# A nanobody against a Desulfococcus thioesterase superfamily protein

The target, a thioesterase superfamily protein from Desulfococcus: MEHPEESTAQEFTVDIDVRFRDLDAMGHVNNAVYFTYFEEGRKYFFYHLMQSQSAADFPFILARAECDYRRPIQLADPLSLRMHVSEMGGKSFILTYRLVHREDPSIVFATGKTVQVSYDYANQRTMTTSPEIRAKLAPYTAADAAR

The starting nanobody, 126 residues long: QVQLVESGGGPVEAGGSLRLSCAASGRTFSILSFAWFRQAPGKEREFLSVLQGILDRISIADSVKGRFTMSRDPAKITVYLQMNGLKPEDTAVYYCAARLRFSLRLITGESDFDDWGQGTQVTVSS

A model of the two together, with the target as the first chain:
Amino acid sequence: MEHPEESTAQEFTVDIDVRFRDLDAMGHVNNAVYFTYFEEGRKYFFYHLMQSQSAADFPFILARAECDYRRPIQLADPLSLRMHVSEMGGKSFILTYRLVHREDPSIVFATGKTVQVSYDYANQRTMTTSPEIRAKLAPYTAADAAR
Amino acid sequence: QVQLVESGGGPVEAGGSLRLSCAASGRTFSILSFAWFRQAPGKEREFLSVLQGILDRISIADSVKGRFTMSRDPAKITVYLQMNGLKPEDTAVYYCAARLRFSLRLITGESDFDDWGQGTQVTVSS
């Protein structure tokens, strides 16, 4: 194992704009909408990895999603969603998300995780993540994620 | 971190053409947008064009629309600025910039780009 600081994964970062319809009656982003922010960032991440805007080219299914709420989000908050691969298995990988203030990333609104499982849509079953996809994920993968 | 190196500048006669290149190196997979800017002596940096790589969308500033076009090589690590119909007013240092963050919004401000090249001089004689 190399030095811990050298094993820090590259993050994929997306600007997220809070919309008025995201707010609940208390003026804060509804807790379910955070998962929509994760999905939006994940979509652009997959567009980037696969170099395609066709969802049919994404051989993954979502098996689990979770969110830890740290700080309420208000309409004027400028959001940055930062994600990386925190665990890499044979058929699946875990994306870890940090939803932070765009101008001050030490301000964390939420953290989250999603489990993606490689899926063969033509044969309707899970499959081993291909070497090509594994290579594309590697720059975003924490050094100890493959255990 | 990415490194950007511009090339293709130099002297050119008014009415002529130049093609600028910007080659990226380092962590190039992190580059999500490329942009061209220019700076004439005594003036602020001026946005010229941006390519949002994920969206495959190019936007050109109105001041050079119709004369300048932007493109990218198939390997996506080099971008070009084709400049036609050059005028003495186009004399400037031309800069390539990269943004390592994705936004659906059109990003044209110089402070919104993360990495910059050192620039290439274009001098248009009358």

The site on the target combined a strand, F12 to D15, with helical residues E40, Y44, Y47, H48, P139 and Y140 and loop residues Q10, D17 and Q53. All structures and binding outcomes here were computed from modelled complexes, not measured. Numbering is sequential along each chain and follows no antibody scheme. Every mutation was made in the nanobody, starting from the best design so far, the incumbent.

## The loops around target Q10, F12 and Q53

Binding was modelled for R27S+R101N, and the pair hurt it. In CDR1, S27 lost the arginine's hydrogen bond to target Q10, and nearby F29 came off target P139. In CDR3, N101 still lay against target T13 and added a hydrogen bond to it. That gain apparently did not cover the losses, though neither mutation was tested alone.

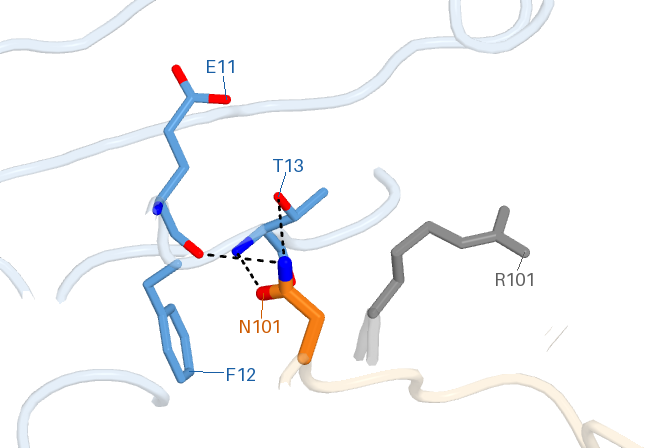
R101N beside target E11, F12 and T13, with the old side chain gray, the new one orange and target residues blue. Throughout, dashed lines are the polar contacts of just the one model drawn; the text counts only contacts that most of the models share.

For L32F+L104I, predicted binding strength shrank sharply. F32 met target F12 and H48 as the leucine had, and I104 closed onto target Y44. But the pose shifted, and binder F29 lost target P139, Y140 and its backbone hydrogen bond to H48, meeting K136 instead. The larger ring at 32 may have levered CDR1 out of place.

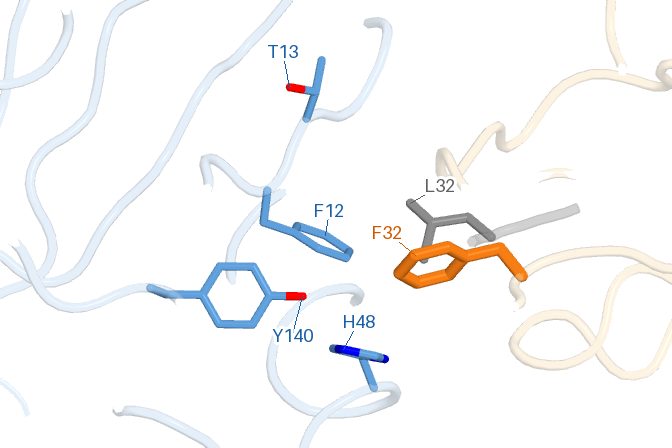
L32F among target F12, T13, H48 and Y140.

L55I, placed in the incumbent, left predicted binding about where it was and was not kept. This CDR2 residue made a backbone hydrogen bond to target Q53 before and after, as one might expect when only the branching of a side chain changes.

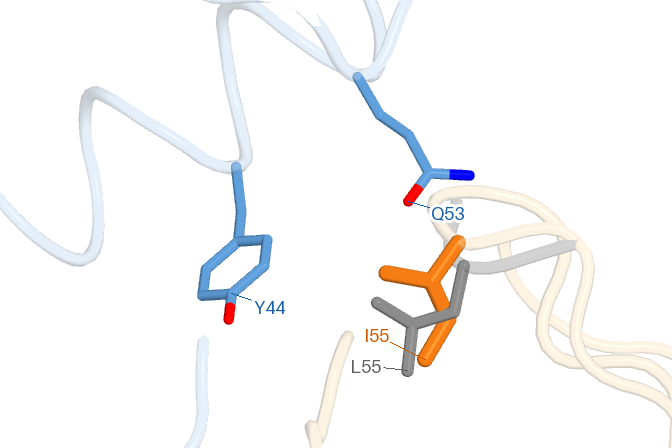
L55I with target Y44 and Q53.

Set against the incumbent, L32V+R105G was predicted to bind less well. The shorter V32 only grazed target F12 and H48, while glycine removed the salt bridges from CDR3 to target D15 and D17. Either the looser packing or the missing charge could have been responsible.

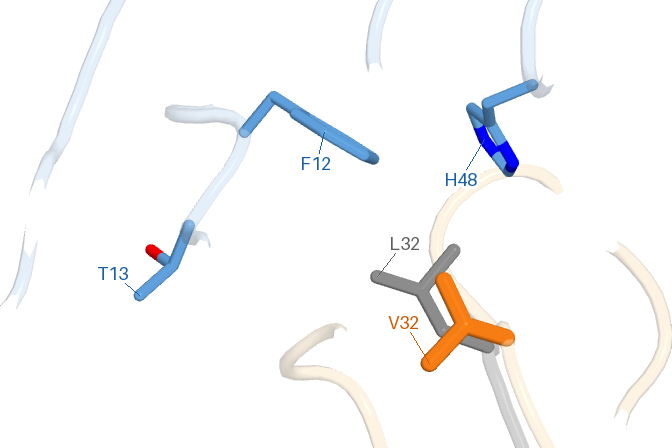
L32V with target F12, T13 and H48.

L55E+L104K performed worse than the incumbent in the predictions. K104 formed a salt bridge with target E40 and lay along Y44, but E55 lost the backbone hydrogen bond to target Q53. A carboxylate is costly to strip of water, and placing one where leucine had sat may have outweighed the new ion pair.

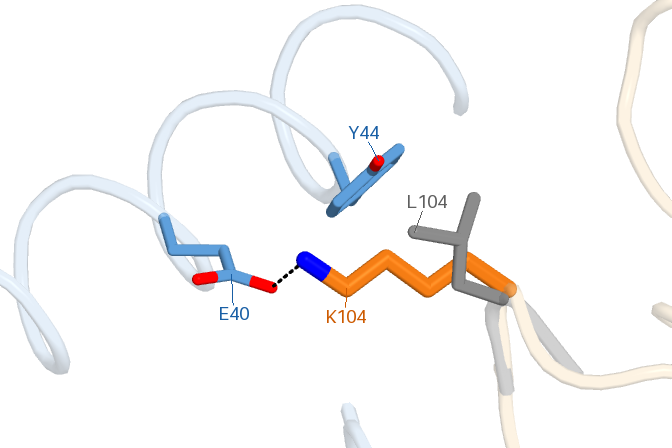
L104K with target E40 and Y44.

With S30R+R105K, the incumbent was predicted to be outperformed, and both mutations were carried forward. R30 kept the serine's hydrogen bond to target Q10 and added packing against it. K105 retained the salt bridge to target D17 and lost the one to D15, but it also escaped a close approach to the positive target R102. Better packing, less repulsion or both could explain the gain.

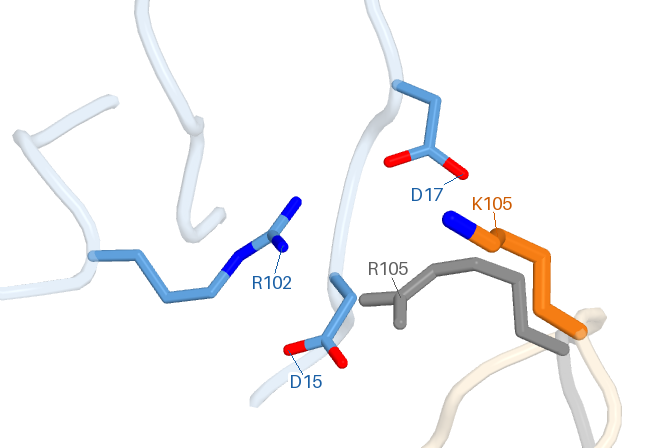
R105K with target D15, D17 and R102.

## The CDR1 patch and the strand edge

Modelling of F29N+R30K indicated that the pair hurt binding. Binder F29 had rested on target Q10, P139 and Y140, whereas N29 offered just a hydrogen bond to Q10. K30 still touched that glutamine but no longer hydrogen-bonded to it. Proline and tyrosine make a good seat for an aromatic ring, one that a small amide probably could not fill.

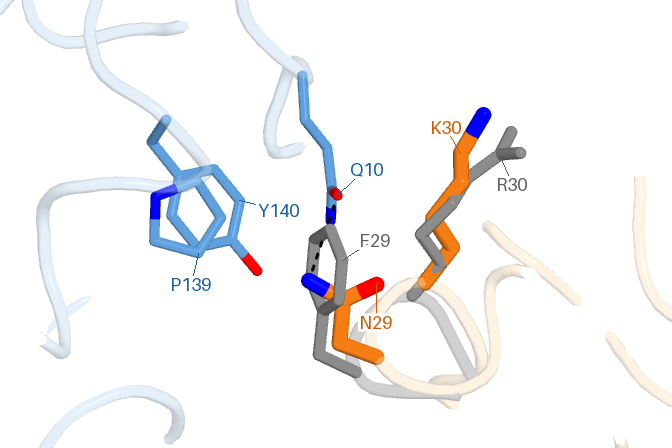
F29N+R30K with target Q10, P139 and Y140.

For R99K+R101F, computed binding fell steeply. In CDR3, R99 had formed a salt bridge with target D15, and R101 had lain against target T13. The variant could not be placed reliably on the target, so there were no new contacts from which to assign blame.

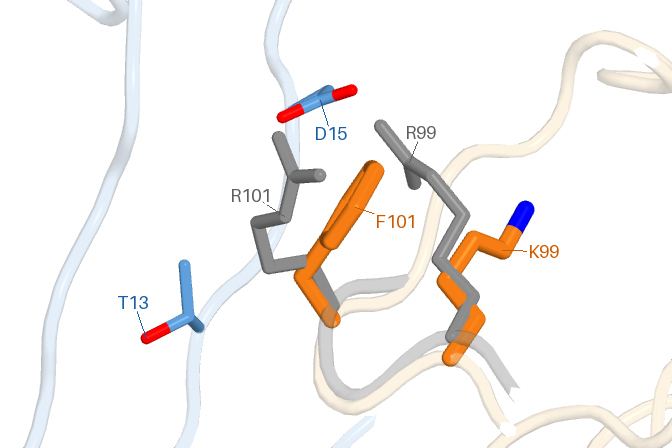
R99K+R101F with target T13 and D15.

Introducing R30Y+I54L shifted predicted binding unfavorably. Y30 gave up the hydrogen bond to target Q10 and spread onto P139 and Y140, the surface used by binder F29. In CDR2, I54 had touched target F12, Y47 and H48; L54 kept only H48, with a backbone hydrogen bond to Q53. Isoleucine may fit that aromatic cluster better, though crowding in CDR1 was also plausible.

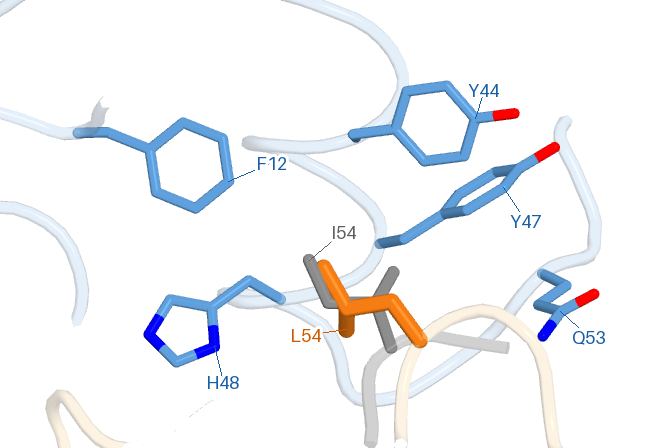
I54L among target F12, Y44, Y47, H48 and Q53.

Compared with the incumbent, S103V was inferior in predicted binding. Both side chains sat against target D15, whose salt bridge passed from binder R99 to R101. The contacts did not clearly explain the loss, but a carboxylate probably prefers a small hydroxyl neighbor to a branched hydrocarbon.

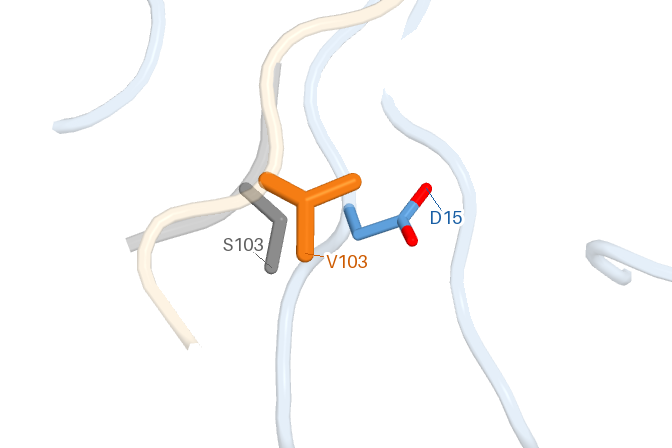
S103V with target D15.

F102Y+L104G performed far worse than the incumbent in the models and gave no trustworthy pose. Binder F102 had paired backbone to backbone with target T13 and D15, its ring against V14 and Y44, while L104 had only brushed target Y44. The added hydroxyl may not have fitted, or glycine may have loosened the loop.

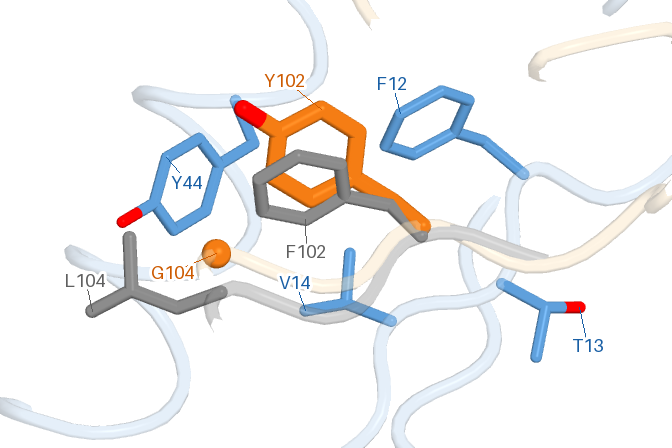
F102Y+L104G with target F12, T13, V14 and Y44.

Faced with F29E+R30N, the incumbent remained the better predicted binder. E29 kept the backbone hydrogen bond to target H48, and both new side chains hydrogen-bonded to target Q10. Yet position 29 again lost target P139 and Y140, and position 30 lost its packing. Polar contacts seemed a poor exchange for the buried ring.

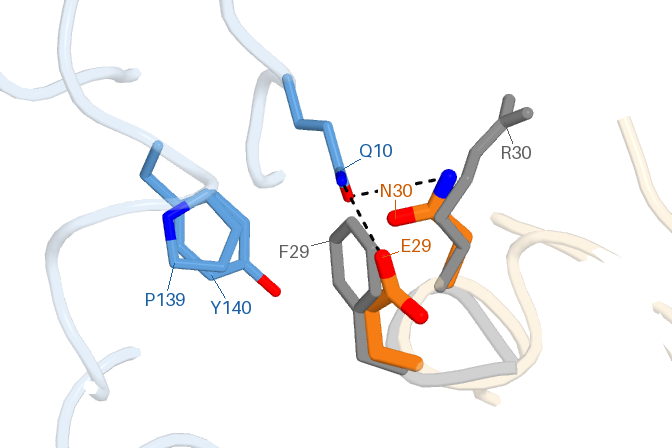
F29E+R30N with target Q10, P139 and Y140.

Binding was computed for R30L, which neither helped nor hurt appreciably, so arginine stayed. Leucine leaned on target Q10 without a hydrogen bond. This suggested that neither the charge nor the hydrogen bond at position 30 was essential.

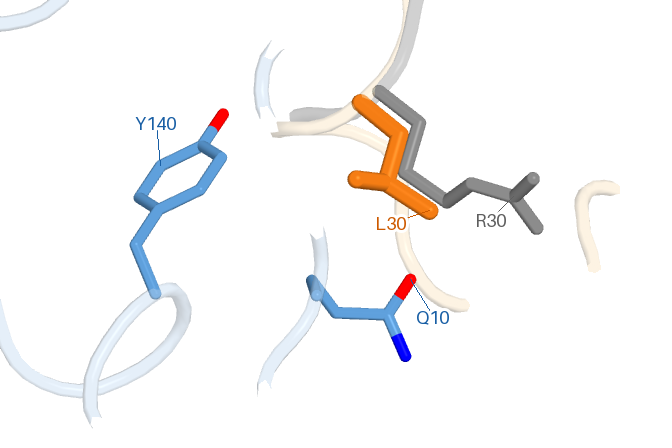
R30L with target Q10 and Y140.

## CDR3 and the surface around target Y44

For I107Y, predicted binding strength grew, and the variant became the incumbent. Neither side chain at this CDR3 position made a lasting target contact. Elsewhere, binder L55 settled against target Y44 and Q53, and binder R101 replaced R99 as the partner of target D15. That swap had also accompanied S103V, so it was an unlikely explanation by itself. The effect was presumably indirect, perhaps through loop positioning.

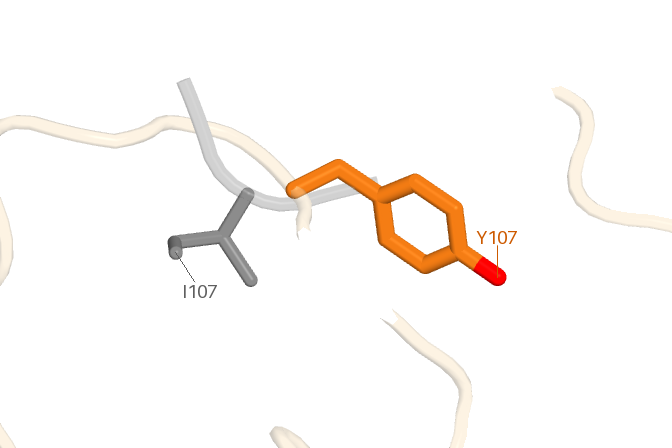
I107Y, with no target residue close enough to be drawn.

S103D+L104V, placed in the new incumbent, shifted predicted binding strongly for the worse. S103 had hydrogen-bonded to target D15, whereas D103 put a negative charge beside both D15 and D17. V104 gained packing on target Y44 and binder R99 regained its salt bridge, but repulsion between the carboxylates probably dominated.

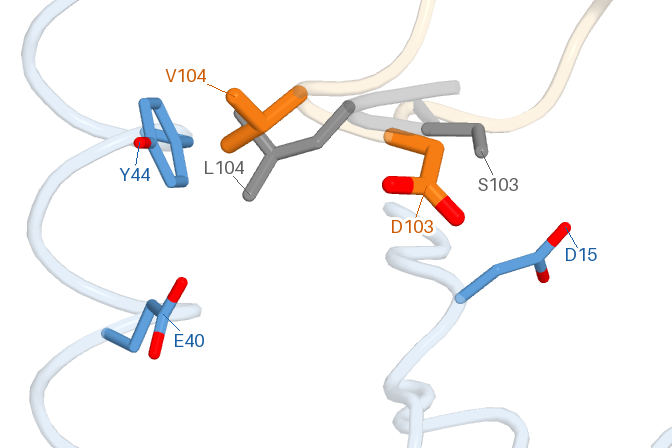
S103D+L104V with target D15, E40 and Y44.

Set against the incumbent, F102L was far inferior in modelled binding. Leucine preserved the backbone pairing with target T13 and D15 and still touched V14 and Y44, although binder S103 lost its hydrogen bond to target D15. Such similar contacts hardly accounted for so large a drop. The flat ring may have filled the space better and held its neighbor in position.

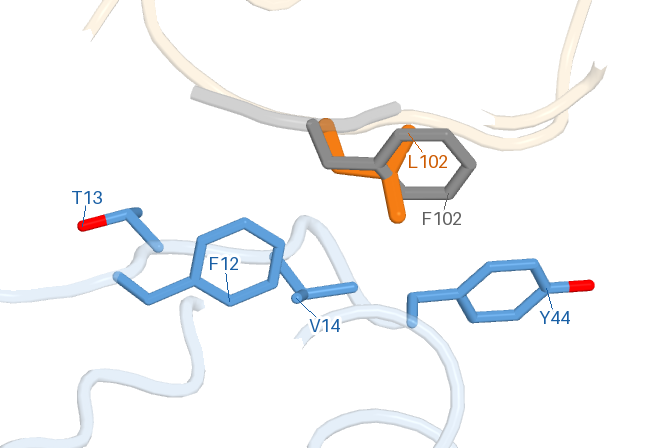
F102L with target F12, T13, V14 and Y44.

G53L+L104R performed better than the incumbent in the predictions and was kept. Binder position 53 made no persistent target contact either way. R104 lay against target Y44, which the leucine had only skimmed, but formed no salt bridge to E40. Arginine suits an aromatic face, yet packing here had also appeared in losing variants, and L53 might have stiffened CDR2, so the credit could not be divided.

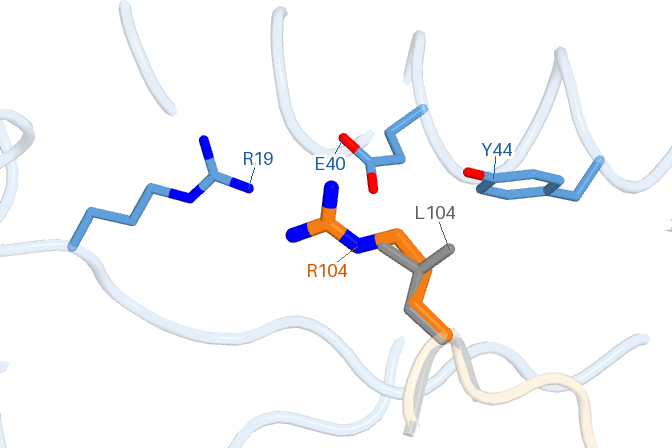
L104R with target R19, E40 and Y44.

## The interface as a whole

The best design carried S30R+G53L+L104R+R105K+I107Y. It was predicted to bind far better than the start, with a confidently modelled interface.

Its sequence: QVQLVESGGGPVEAGGSLRLSCAASGRTFRILSFAWFRQAPGKEREFLSVLQLILDRISIADSVKGRFTMSRDPAKITVYLQMNGLKPEDTAVYYCAARLRFSRKLYTGESDFDDWGQGTQVTVSS

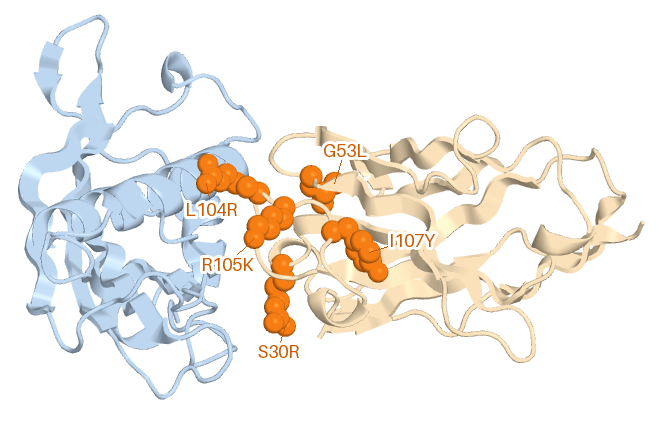
The final complex, with the target pale blue, the binder pale orange and side chains that differ from the start as orange spheres.

The predictions favored a CDR3 that paired its backbone with the target strand at T13 and D15, with phenylalanine at binder position 102 covering target V14 and Y44. Next to it, they favored a small hydrogen-bond donor at 103 and arginine at 101, both facing target D15. Arginine at 104 and lysine at 105 each arrived in a winning pair, although K105 was not among the final contacts.

In the other loops, the favored designs had an aromatic ring at 29 against target P139 and Y140, leucine at 32 and isoleucine at 54 against target F12 and H48, and leucine or isoleucine at 55. Position 30 accepted arginine or leucine against target Q10. Tyrosine at 107 helped without any steady contact of its own.

The predictions argued against leucine at 102 and valine at 103, each tested alone. With the caution due to paired mutations, they also argued against an acid beside target D15 and D17, polar replacements at 29 or 55, resizing residue 32, replacing R99 and R101 together, and glycine at 104 or 105.